# Notes on a three-helix minibinder for a bacterial GxxExxY protein

Two arginines sit side by side on one strand of this target, just after a pair of cysteines and just before a phenylalanine. Around them lie a greasy patch, several lysines and histidines, and a helix that offers a tyrosine. The target is a GxxExxY protein from bacteria, and the binder is a 63-residue minibinder.

All structures and outcomes here are computed, not measured: none of these binders was ever made or tested, and every effect on binding is a prediction.

Target sequence: MEEKILYKDESYELVGCAYRVFNSLGYGDHERIYGNAYVIELEEKGFKFKRELCCRRFHKGKQVGKYFLDFLVKKEHHIVVELKVGREIHLRFKKQVLQYLQATGIRLGIIFLFSPSGVVFERIIL

Starting binder sequence: MIKIYSKEQLNMIKQLVSFIFEDSKNSKNYKKVEKLIKAMQKAKNKKEYQKLLKKFQEILEEE

Backbone model:
């Protein structure tokens, strides 16, 4: 029995968005530029989205830091999307996405890496 | 004394709720979720917190 891809149509659409961004911009731009281009793609494909998910970290009730996830998107399902520029998807980024999924109950996150050799992505599934 | 079982989780949950219900603040589910979040903030112990969290997640599955 073949396994079904979770949220297959949305997942394919979001991957397509990343490929079109990379096909247009190539490698070498600041990460924010890829994010801005991805917004244009999300709007064109009819996704509702929120940018810059602020995730605060605490010690003894006091905020000691924060990090941001790039997008929370919705067409049929809620999906977290994270964009990175570089050569590899760092383990820290995977843990941050998984942590958000675990805290919220969202089932899917996708990390897109814009690398010198192309787009690489990894799906994080709760 | 403030009882904090997961400030990170509550922060993320509030963000998600704001997004999901941006255009539906009068909905039945929004009212239920707001009430649950307030109760989670005031939970007396971890067992109560986890029970409320489960109810919250069940409502979000409807959205």
């Amino acid at each position: 029995m073949e396994e079904k891809i979770l949220y297959k149509d949305e997942s394919y659409e979001l991957v397509g968005c990343a490929y079109r961004v990379f096909n247009s911009l190539g490698y070498g731009d600041h990460e924010r530029i890829y994010g801005n281009a991805y917004v244009i793609e999300l709007e064109e494909k009819g996704f509702k989205f929120k940018r810059e998910l602020c995730c605060r970290r605490f010690h003894k009730g006091k905020q000691v830091g924060k990090y941001f996830l790039d997008f929370l998107v919705k067409k049929e399902h809620h999906i977290v999307v994270e964009l990175k520029v570089g050569r590899e998807i760092h383990l820290r980024f995977k843990k941050q996405v998984l942590q958000y999924l675990q805290a919220t109950g969202i089932r899917l996150g996708i990390i897109f890496l814009f690398s010198p050799s192309g787009v690489v992505f990894e799906r994080i599934i709760l | 004394m403030i009882k904090i079982y997961s400030k990170e989780q509550l922060n993320m949950i509030k963000q998600l709720v704001s997004f999901i219900f941006e255009d539906s603040k009068n909905s039945k589910n929004y009212k239920k979720v707001e009430k649950l979040i307030k109760a989670m903030q005031k939970a007396k112990n971890k067992k109560e917190y986890q029970k409320l969290l489960k109810k919250f997640q069940e409502i979000l599955e409807e959205e």

The arginines are the target's Arg56 and Arg57. The binder met this surface with its first helix. In the starting model, the binder's Glu8 formed a salt bridge with the target's Arg57, Met12 sat against the target's Cys55, Tyr100 and Ala103, and Phe19 lay across the target's strands near Lys48 and Leu72. Each round below tried one or more substitutions on the best design so far. Try to guess each outcome before reading on.

## Round 1: Met12 to Phe

Met12, in the middle of the binder's first helix, touched the target's Cys55, Tyr100 and Ala103. The substitution exchanged a flexible greasy side chain for a bulkier, flatter one.

It was predicted to impair binding, and the best design so far stayed as it was. The model could not place the variant with confidence, so there were no new contacts to read. Phenylalanine's stiff ring may simply have fitted this spot poorly.

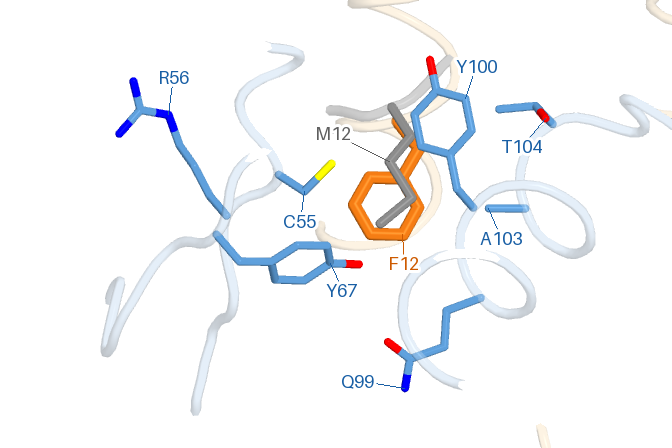
Close-up of Met12 to Phe near the target's Cys55, Tyr100 and Ala103, with the old side chain in gray, the new one in orange and the target's residues in blue. Each close-up shows one of several predicted models, with close polar atoms joined by dashes; the text follows the consensus of the predictions, so the two can differ.

## Round 2: Lys7 to Glu

Lys7, at the start of the first helix, lay against the target's Phe58 and Gly61, and its side chain hydrogen-bonded to the backbone of Gly61. The substitution reversed its charge.

The modelled interaction got stronger, and Glu7 was carried forward. Yet the contacts had thinned: Glu7 touched only the target's Phe58, and the binder's Phe19 lost its backbone hydrogen bond to Lys48 and its contacts with Lys74 and His78. The contact list does not explain the gain. A negative charge may suit the generally basic surroundings, though no new salt bridge appeared.

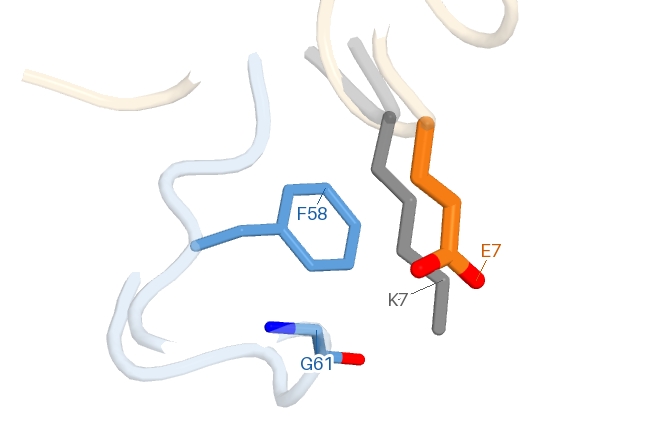
Close-up of Lys7 to Glu, with the target's Phe58 and Gly61.

## Round 3: Asn11 to Glu

One helical turn further along, Asn11 made only marginal contact with the target's Phe58 in the best design so far. The substitution gave it a negative charge and a longer side chain.

This was predicted to improve binding, and Glu11 was kept. It formed a salt bridge with the target's Arg56, and its side chain also hydrogen-bonded to that residue's backbone. Nearby, the binder's Gln15 exchanged its contact with the target's Cys54 for one with Leu53 and gained a hydrogen bond to Tyr100, while Phe19 regained its backbone hydrogen bond to Lys48. The attraction between opposite charges is the likeliest reason.

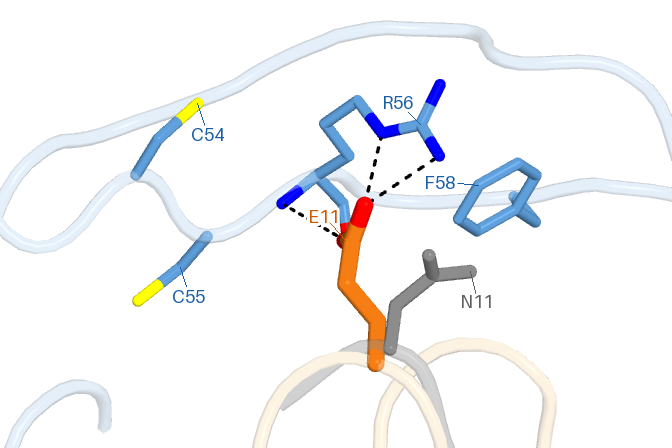
Close-up of Asn11 to Glu, with the target's Cys54, Cys55, Arg56 and Phe58.

## Round 4: Leu16 to Ile

Leu16 rested against the target's Leu72, Thr104 and Ile106. Isoleucine is equally greasy and has the same number of atoms, but it branches closer to the backbone.

The modelled interaction got weaker, so leucine stayed. Ile16 kept all three contacts and added one with the target's Tyr100. The losses were elsewhere on the helix: Gln9 no longer hydrogen-bonded to the backbone of Ala103, nor Glu11 to that of Arg56, and Met12 left Gln99. Side-chain shape, rather than greasiness, probably made the difference.

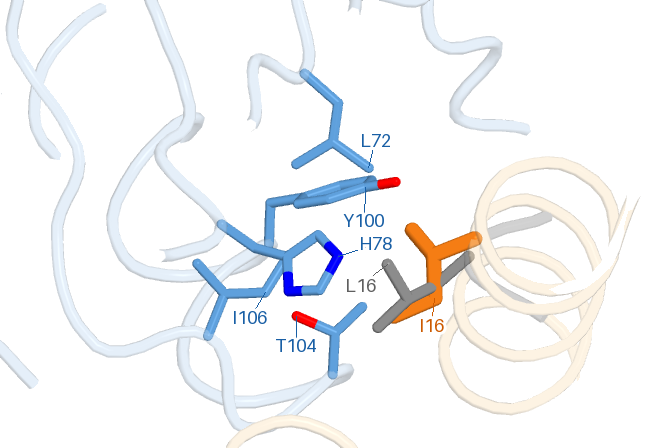
Close-up of Leu16 to Ile, with the target's Leu72, His78, Tyr100, Thr104 and Ile106.

## Round 5: Glu7 to Ser, Glu8 to Val and Gln9 to Asp

Three neighbours changed together. Glu7 touched the target's Phe58. Glu8 held a salt bridge with Arg57, and its side chain hydrogen-bonded to the backbone of Phe58. Gln9 lay on Ala103 and hydrogen-bonded to its backbone.

The set was predicted to impair binding severely, and none of it was kept. Ser7 and Val8 had only marginal contacts, with the target's Phe58 and Ala103 respectively. Asp9 did find a salt bridge with Arg56, but Glu11 lost its hydrogen bond to that residue's backbone. Taking negative charge away from positions 7 and 8, close to the arginines, may have cost more than Asp9 returned. The three shares cannot be separated.

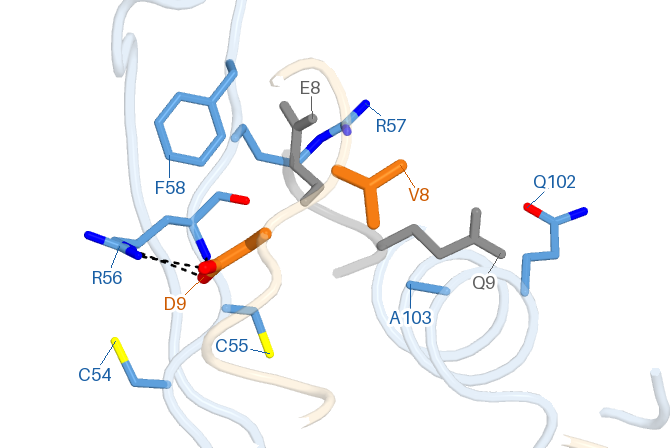
Close-up of Glu8 to Val and Gln9 to Asp, with the target's Arg56, Arg57, Phe58 and Ala103 among the residues drawn.

## Round 6: Ile20 to Leu

Ile20, near the end of the first helix, touched the target's His78. Leucine is the same size but differently branched.

Binding was predicted to suffer, and isoleucine remained. The whole binder shifted in the model: Leu20 now met the target's Leu72 instead of His78, Glu7 left Phe58, and the side-chain hydrogen bonds from Gln9 and Glu11 to the target's backbone disappeared. Leucine's different shape may have pushed the helix out of its earlier position.

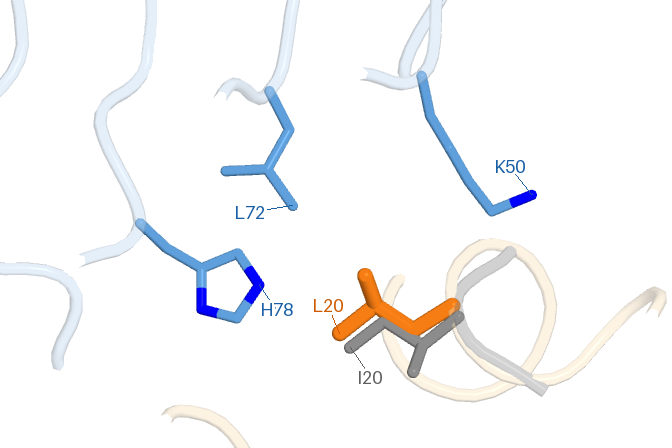
Close-up of Ile20 to Leu, with the old binder laid onto the new pose and the target's Lys50, Leu72 and His78 drawn.

## Round 7: Ile20 to Ala

The same position, still isoleucine against the target's His78, was now cut back to a single methyl group.

Here the modelled interaction got stronger, and Ala20 joined the best design so far. Alanine itself only grazed the target's Lys48 and His78. Other residues gained: the binder's Gln15 met Tyr100, its Leu53 in the third helix met Thr104, and its Gln57 hydrogen-bonded to the backbone of Thr104. Gln9 lost its hydrogen bond to the backbone of Ala103. A smaller side chain may have let the rest of the binder settle better.

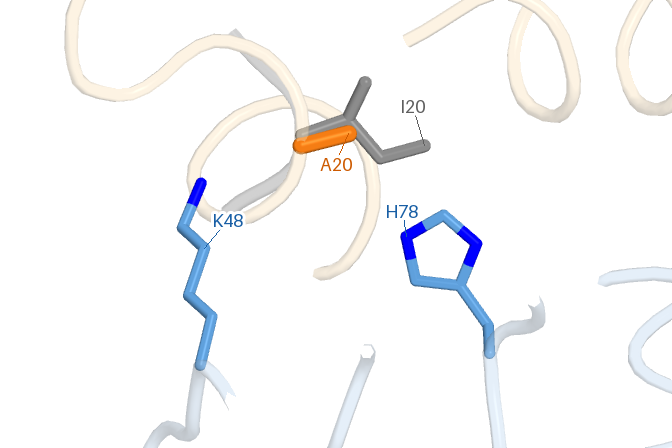
Close-up of Ile20 to Ala, with the target's Lys48 and His78.

## Round 8: Ile2 to Leu, Ile4 to Val and Asn45 to Thr

All three positions lie in loops of the binder, and none had a steady contact with the target.

Together they were predicted to improve binding, and all three were carried forward. None of the new side chains gained a steady contact with the target either, so the interface does not explain the result. An effect within the binder itself is possible, but nothing here shows which substitution mattered.

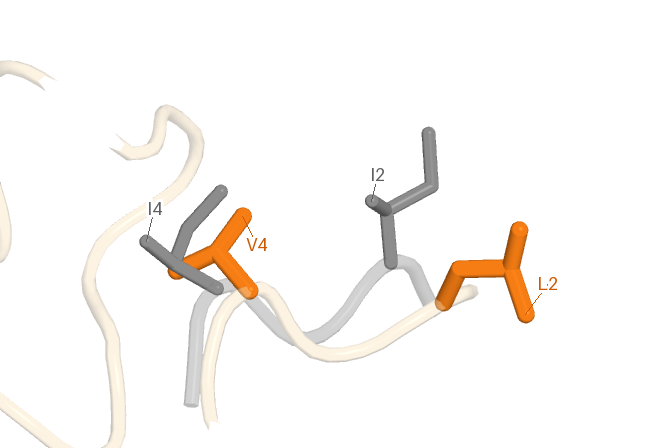
Close-up of Ile2 to Leu and Ile4 to Val, where no target residue is close enough to be drawn.

## Round 9: Gln15 to Glu

Gln15 was well occupied. It touched the target's Lys50, Leu53 and Tyr100, and its side chain hydrogen-bonded to Tyr100 and to the backbone of Cys54. Glutamate has nearly the same shape but carries a charge.

The modelled interaction became much weaker, and glutamine stayed. Glu15 kept its contacts with the target's Lys50 and Leu53 but lost both hydrogen bonds and Tyr100. A charge may be costly among these mostly uncharged neighbours, even with a lysine nearby.

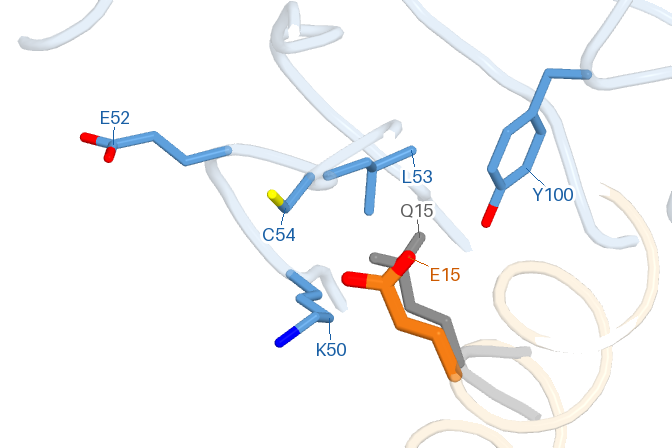
Close-up of Gln15 to Glu, with the target's Lys50, Glu52, Leu53, Cys54 and Tyr100.

## Round 10: Tyr5 to Thr, Met12 to Lys and Gln15 to Glu

Tyr5, in a loop, had no steady contact with the target. Met12 still sat on Cys55, Tyr100 and Ala103, and Gln15 had the contacts described in the previous round.

A large loss of binding was predicted, and the best design so far did not change. On paper the interface looked almost intact: Lys12 kept all three of methionine's contacts, and Glu15 this time kept both hydrogen bonds. The contacts therefore do not account for the result. New charges at positions 12 and 15 are a plausible cause, but their shares cannot be separated.

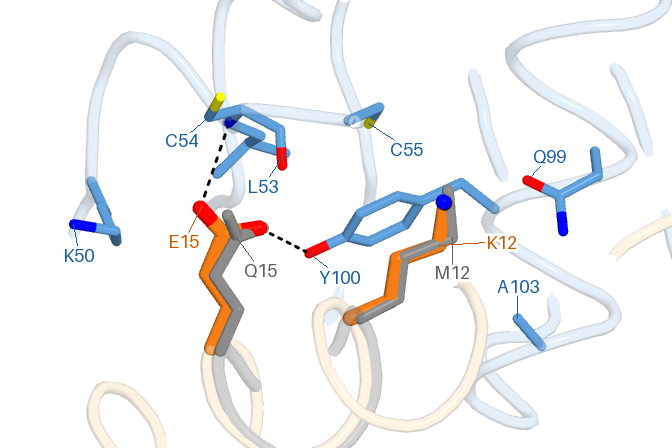
Close-up of Met12 to Lys and Gln15 to Glu, with the target's Lys50, Cys54, Cys55, Tyr100 and Ala103 among the residues drawn.

## Round 11: Glu22 to Arg

Glu22, in the loop after the first helix, made slight contact with the target's Lys48. The substitution put a positive charge there instead.

Predicted binding was essentially unchanged, and glutamate was retained. Arg22 lay more fully against the target's Lys48 despite the like charge, while Phe19 lost its backbone hydrogen bond to Lys48 and its contact with Val73. Extra contact from the longer side chain may have offset the repulsion.

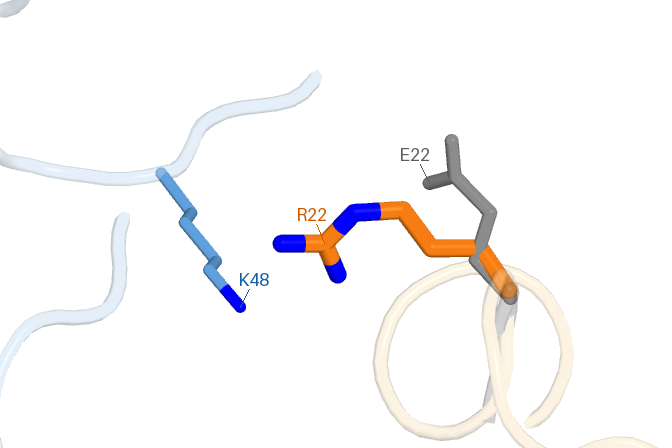
Close-up of Glu22 to Arg, with the target's Lys48.

## Round 12: Gln57 to Ala

Gln57, in the binder's third helix, touched the target's Gly105, and its side chain hydrogen-bonded to the backbone of Thr104. Alanine cannot make that bond.

The model saw no real difference, and glutamine stayed. Ala57 still touched Gly105, and the binder's Glu61 picked up a contact with the target's His77 and a hydrogen bond to His78. Those gains may have made up for the lost bond.

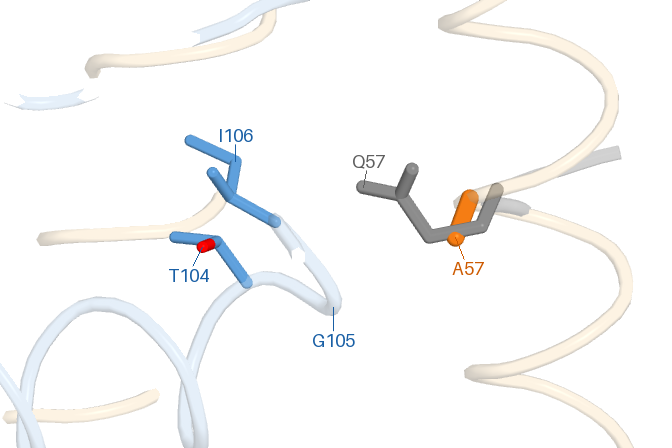
Close-up of Gln57 to Ala, with the target's Thr104, Gly105 and Ile106.

## Round 13: Phe19 to Asp

Phe19 had the broadest reach of any binder residue, touching the target's Lys48, Phe49, Lys50, Leu72, Val73, Lys74 and His78, with a backbone hydrogen bond to Lys48. The substitution replaced its ring with a short, charged side chain.

Binding was predicted to be severely impaired, and phenylalanine stayed. The model gave no reliable placement, so new contacts cannot be described. Aspartate is probably too small and too polar to cover the same greasy ground.

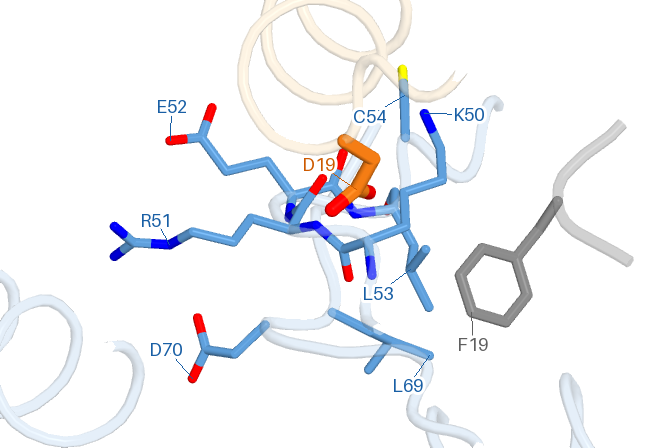
Close-up of Phe19 to Asp, with the variant laid onto the earlier design's pose and the target's Lys50, Leu53 and Cys54 among the residues drawn.

## Round 14: Glu8 to Tyr

Glu8 touched the target's Arg57 and Phe58, with a salt bridge to the former and a side-chain hydrogen bond to the backbone of the latter. Tyrosine is larger, aromatic and uncharged.

The predicted strength stayed about level, and glutamate was kept. Tyr8 gave up the salt bridge but touched the target's Cys55, Arg57, Gln99, Tyr100 and Ala103, and hydrogen-bonded to Tyr67 and to the backbone of Tyr100. The wider contact probably compensated for the lost charge pair.

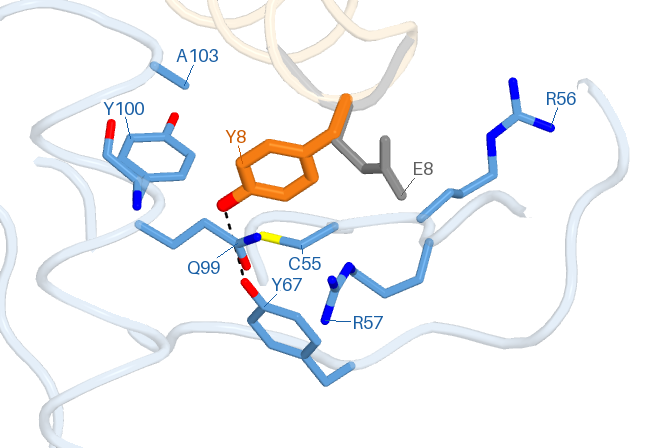
Close-up of Glu8 to Tyr, with the target's Arg57, Tyr67, Gln99, Tyr100 and Ala103 among the residues drawn.

## Round 15: Met12 to Glu

Met12 again, still against the target's Cys55, Tyr100 and Ala103, was exchanged for a negatively charged residue.

The modelled interaction weakened greatly, and methionine stayed. Glu12 kept the three contacts and even hydrogen-bonded to the backbone of Arg56. Meanwhile Glu8 lost its salt bridge with Arg57, and Glu7 left Phe58. A charge seems poorly suited to a spot that a greasy side chain had filled.

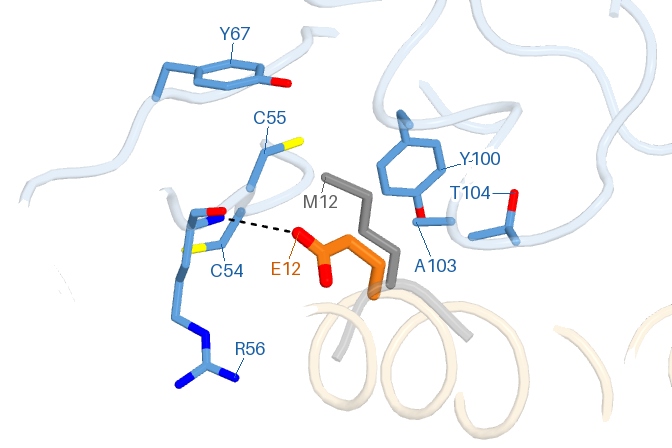
Close-up of Met12 to Glu, with the target's Cys55, Arg56, Tyr100 and Ala103 among the residues drawn.

## Round 16: Glu7 to Lys, Glu8 to Arg and Phe19 to Trp

Glu7 touched the target's Phe58, Glu8 held its salt bridge with Arg57, and Phe19 spanned the strands from Lys48 to His78. Two charges were reversed and one aromatic ring was enlarged.

The combination was predicted to impair binding severely, and it was dropped. Lys7 still touched the target's Phe58, but Arg8 now faced Arg57 with the same charge. Trp19 kept Lys48, Phe49, Lys50 and Leu72 but lost Val73, Lys74 and His78. Repulsion between the arginines probably contributed; tryptophan's share remains unknown.

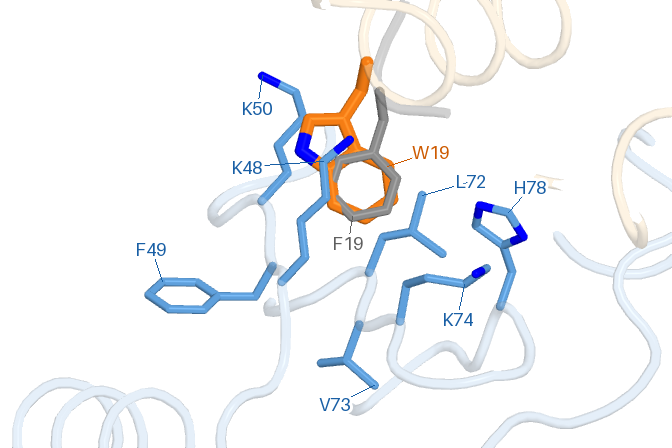
Close-up of Phe19 to Trp, with the target's Lys48, Phe49, Lys50, Leu72, Val73, Lys74 and His78.

## Round 17: Glu11 to Lys

Glu11 formed a salt bridge with the target's Arg56 and touched Phe58. Lysine is of similar length but opposite charge.

A large loss of binding was predicted, and glutamate stayed. Lys11 sat near Arg56 with a matching positive charge. The binder's Glu8 turned to Arg56, hydrogen-bonding to its backbone, and gave up its salt bridge with Arg57. Replacing attraction with repulsion is the simplest explanation.

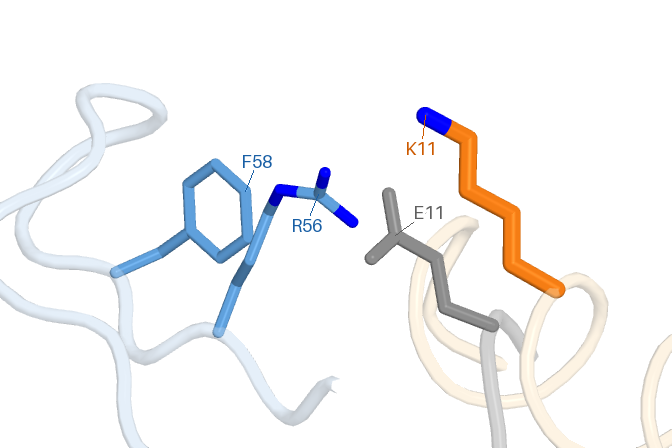
Close-up of Glu11 to Lys, with the target's Arg56 and Phe58.

## Round 18: Leu16 to Asn

Leu16 now touched the target's Leu72, His78, Thr104 and Ile106. Asparagine is a little smaller and polar.

Predicted binding fell sharply, and leucine stayed. The model could not settle on a dependable placement, so there are no new contacts to interpret. A polar side chain was probably a poor match for the greasy Leu72 and Ile106.

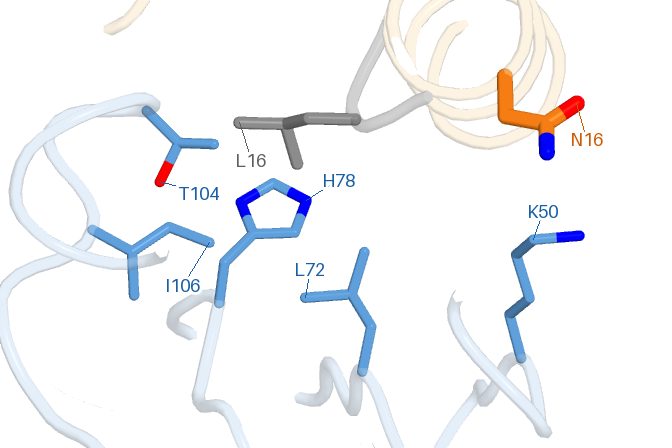
Close-up of Leu16 to Asn, with the variant laid onto the earlier design's pose and the target's Lys50, Leu72, His78, Thr104 and Ile106 drawn.

## The final design

The overall best was the design reached in round 8. It differs from the start by Lys7 to Glu, Asn11 to Glu, Ile20 to Ala, Ile2 to Leu, Ile4 to Val and Asn45 to Thr, and it is predicted to bind far better than the start.

Final binder sequence: MLKVYSEEQLEMIKQLVSFAFEDSKNSKNYKKVEKLIKAMQKAKTKKEYQKLLKKFQEILEEE

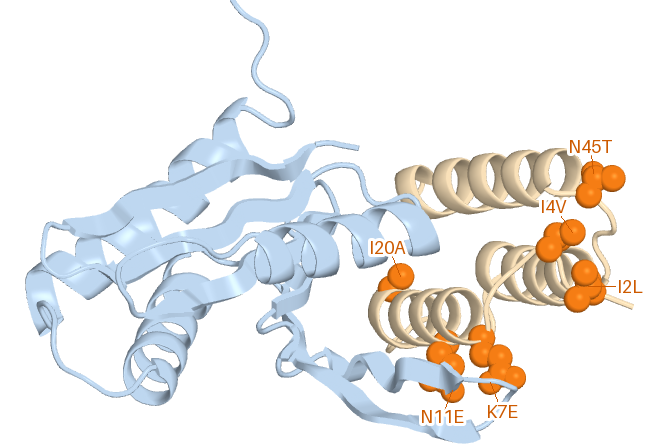
The whole final complex, with the target in pale blue, the binder in pale orange and the side chains that differ from the start as orange spheres.

## What this target wants from a binder

The predictions favor a first helix with an acidic start and a greasy face. Glutamate at position 11, paired with the target's Arg56, has the clearest support: it helped when introduced, and reversing its charge hurt badly. Glutamate also beat lysine at position 7. At position 8, glutamate and tyrosine came out level, so either a charge partner for Arg57 or a broad aromatic may serve. Arginine there fared badly, but only alongside other changes.

Further along, the predictions favor methionine at 12, leucine at 16 and phenylalanine at 19. Charge at 12 or 19 and polarity at 16 are best avoided, and even close greasy relatives did worse at 12 and 16. Tryptophan at 19 was never tried alone. Position 15 favors glutamine, which is polar but uncharged. Position 20 favors a small alanine over isoleucine, and isoleucine over leucine.

Positions 22 and 57 tolerated the single change each received. The loop changes at 2, 4 and 45 helped as a set without touching the target, a reminder that contacts do not explain every predicted gain.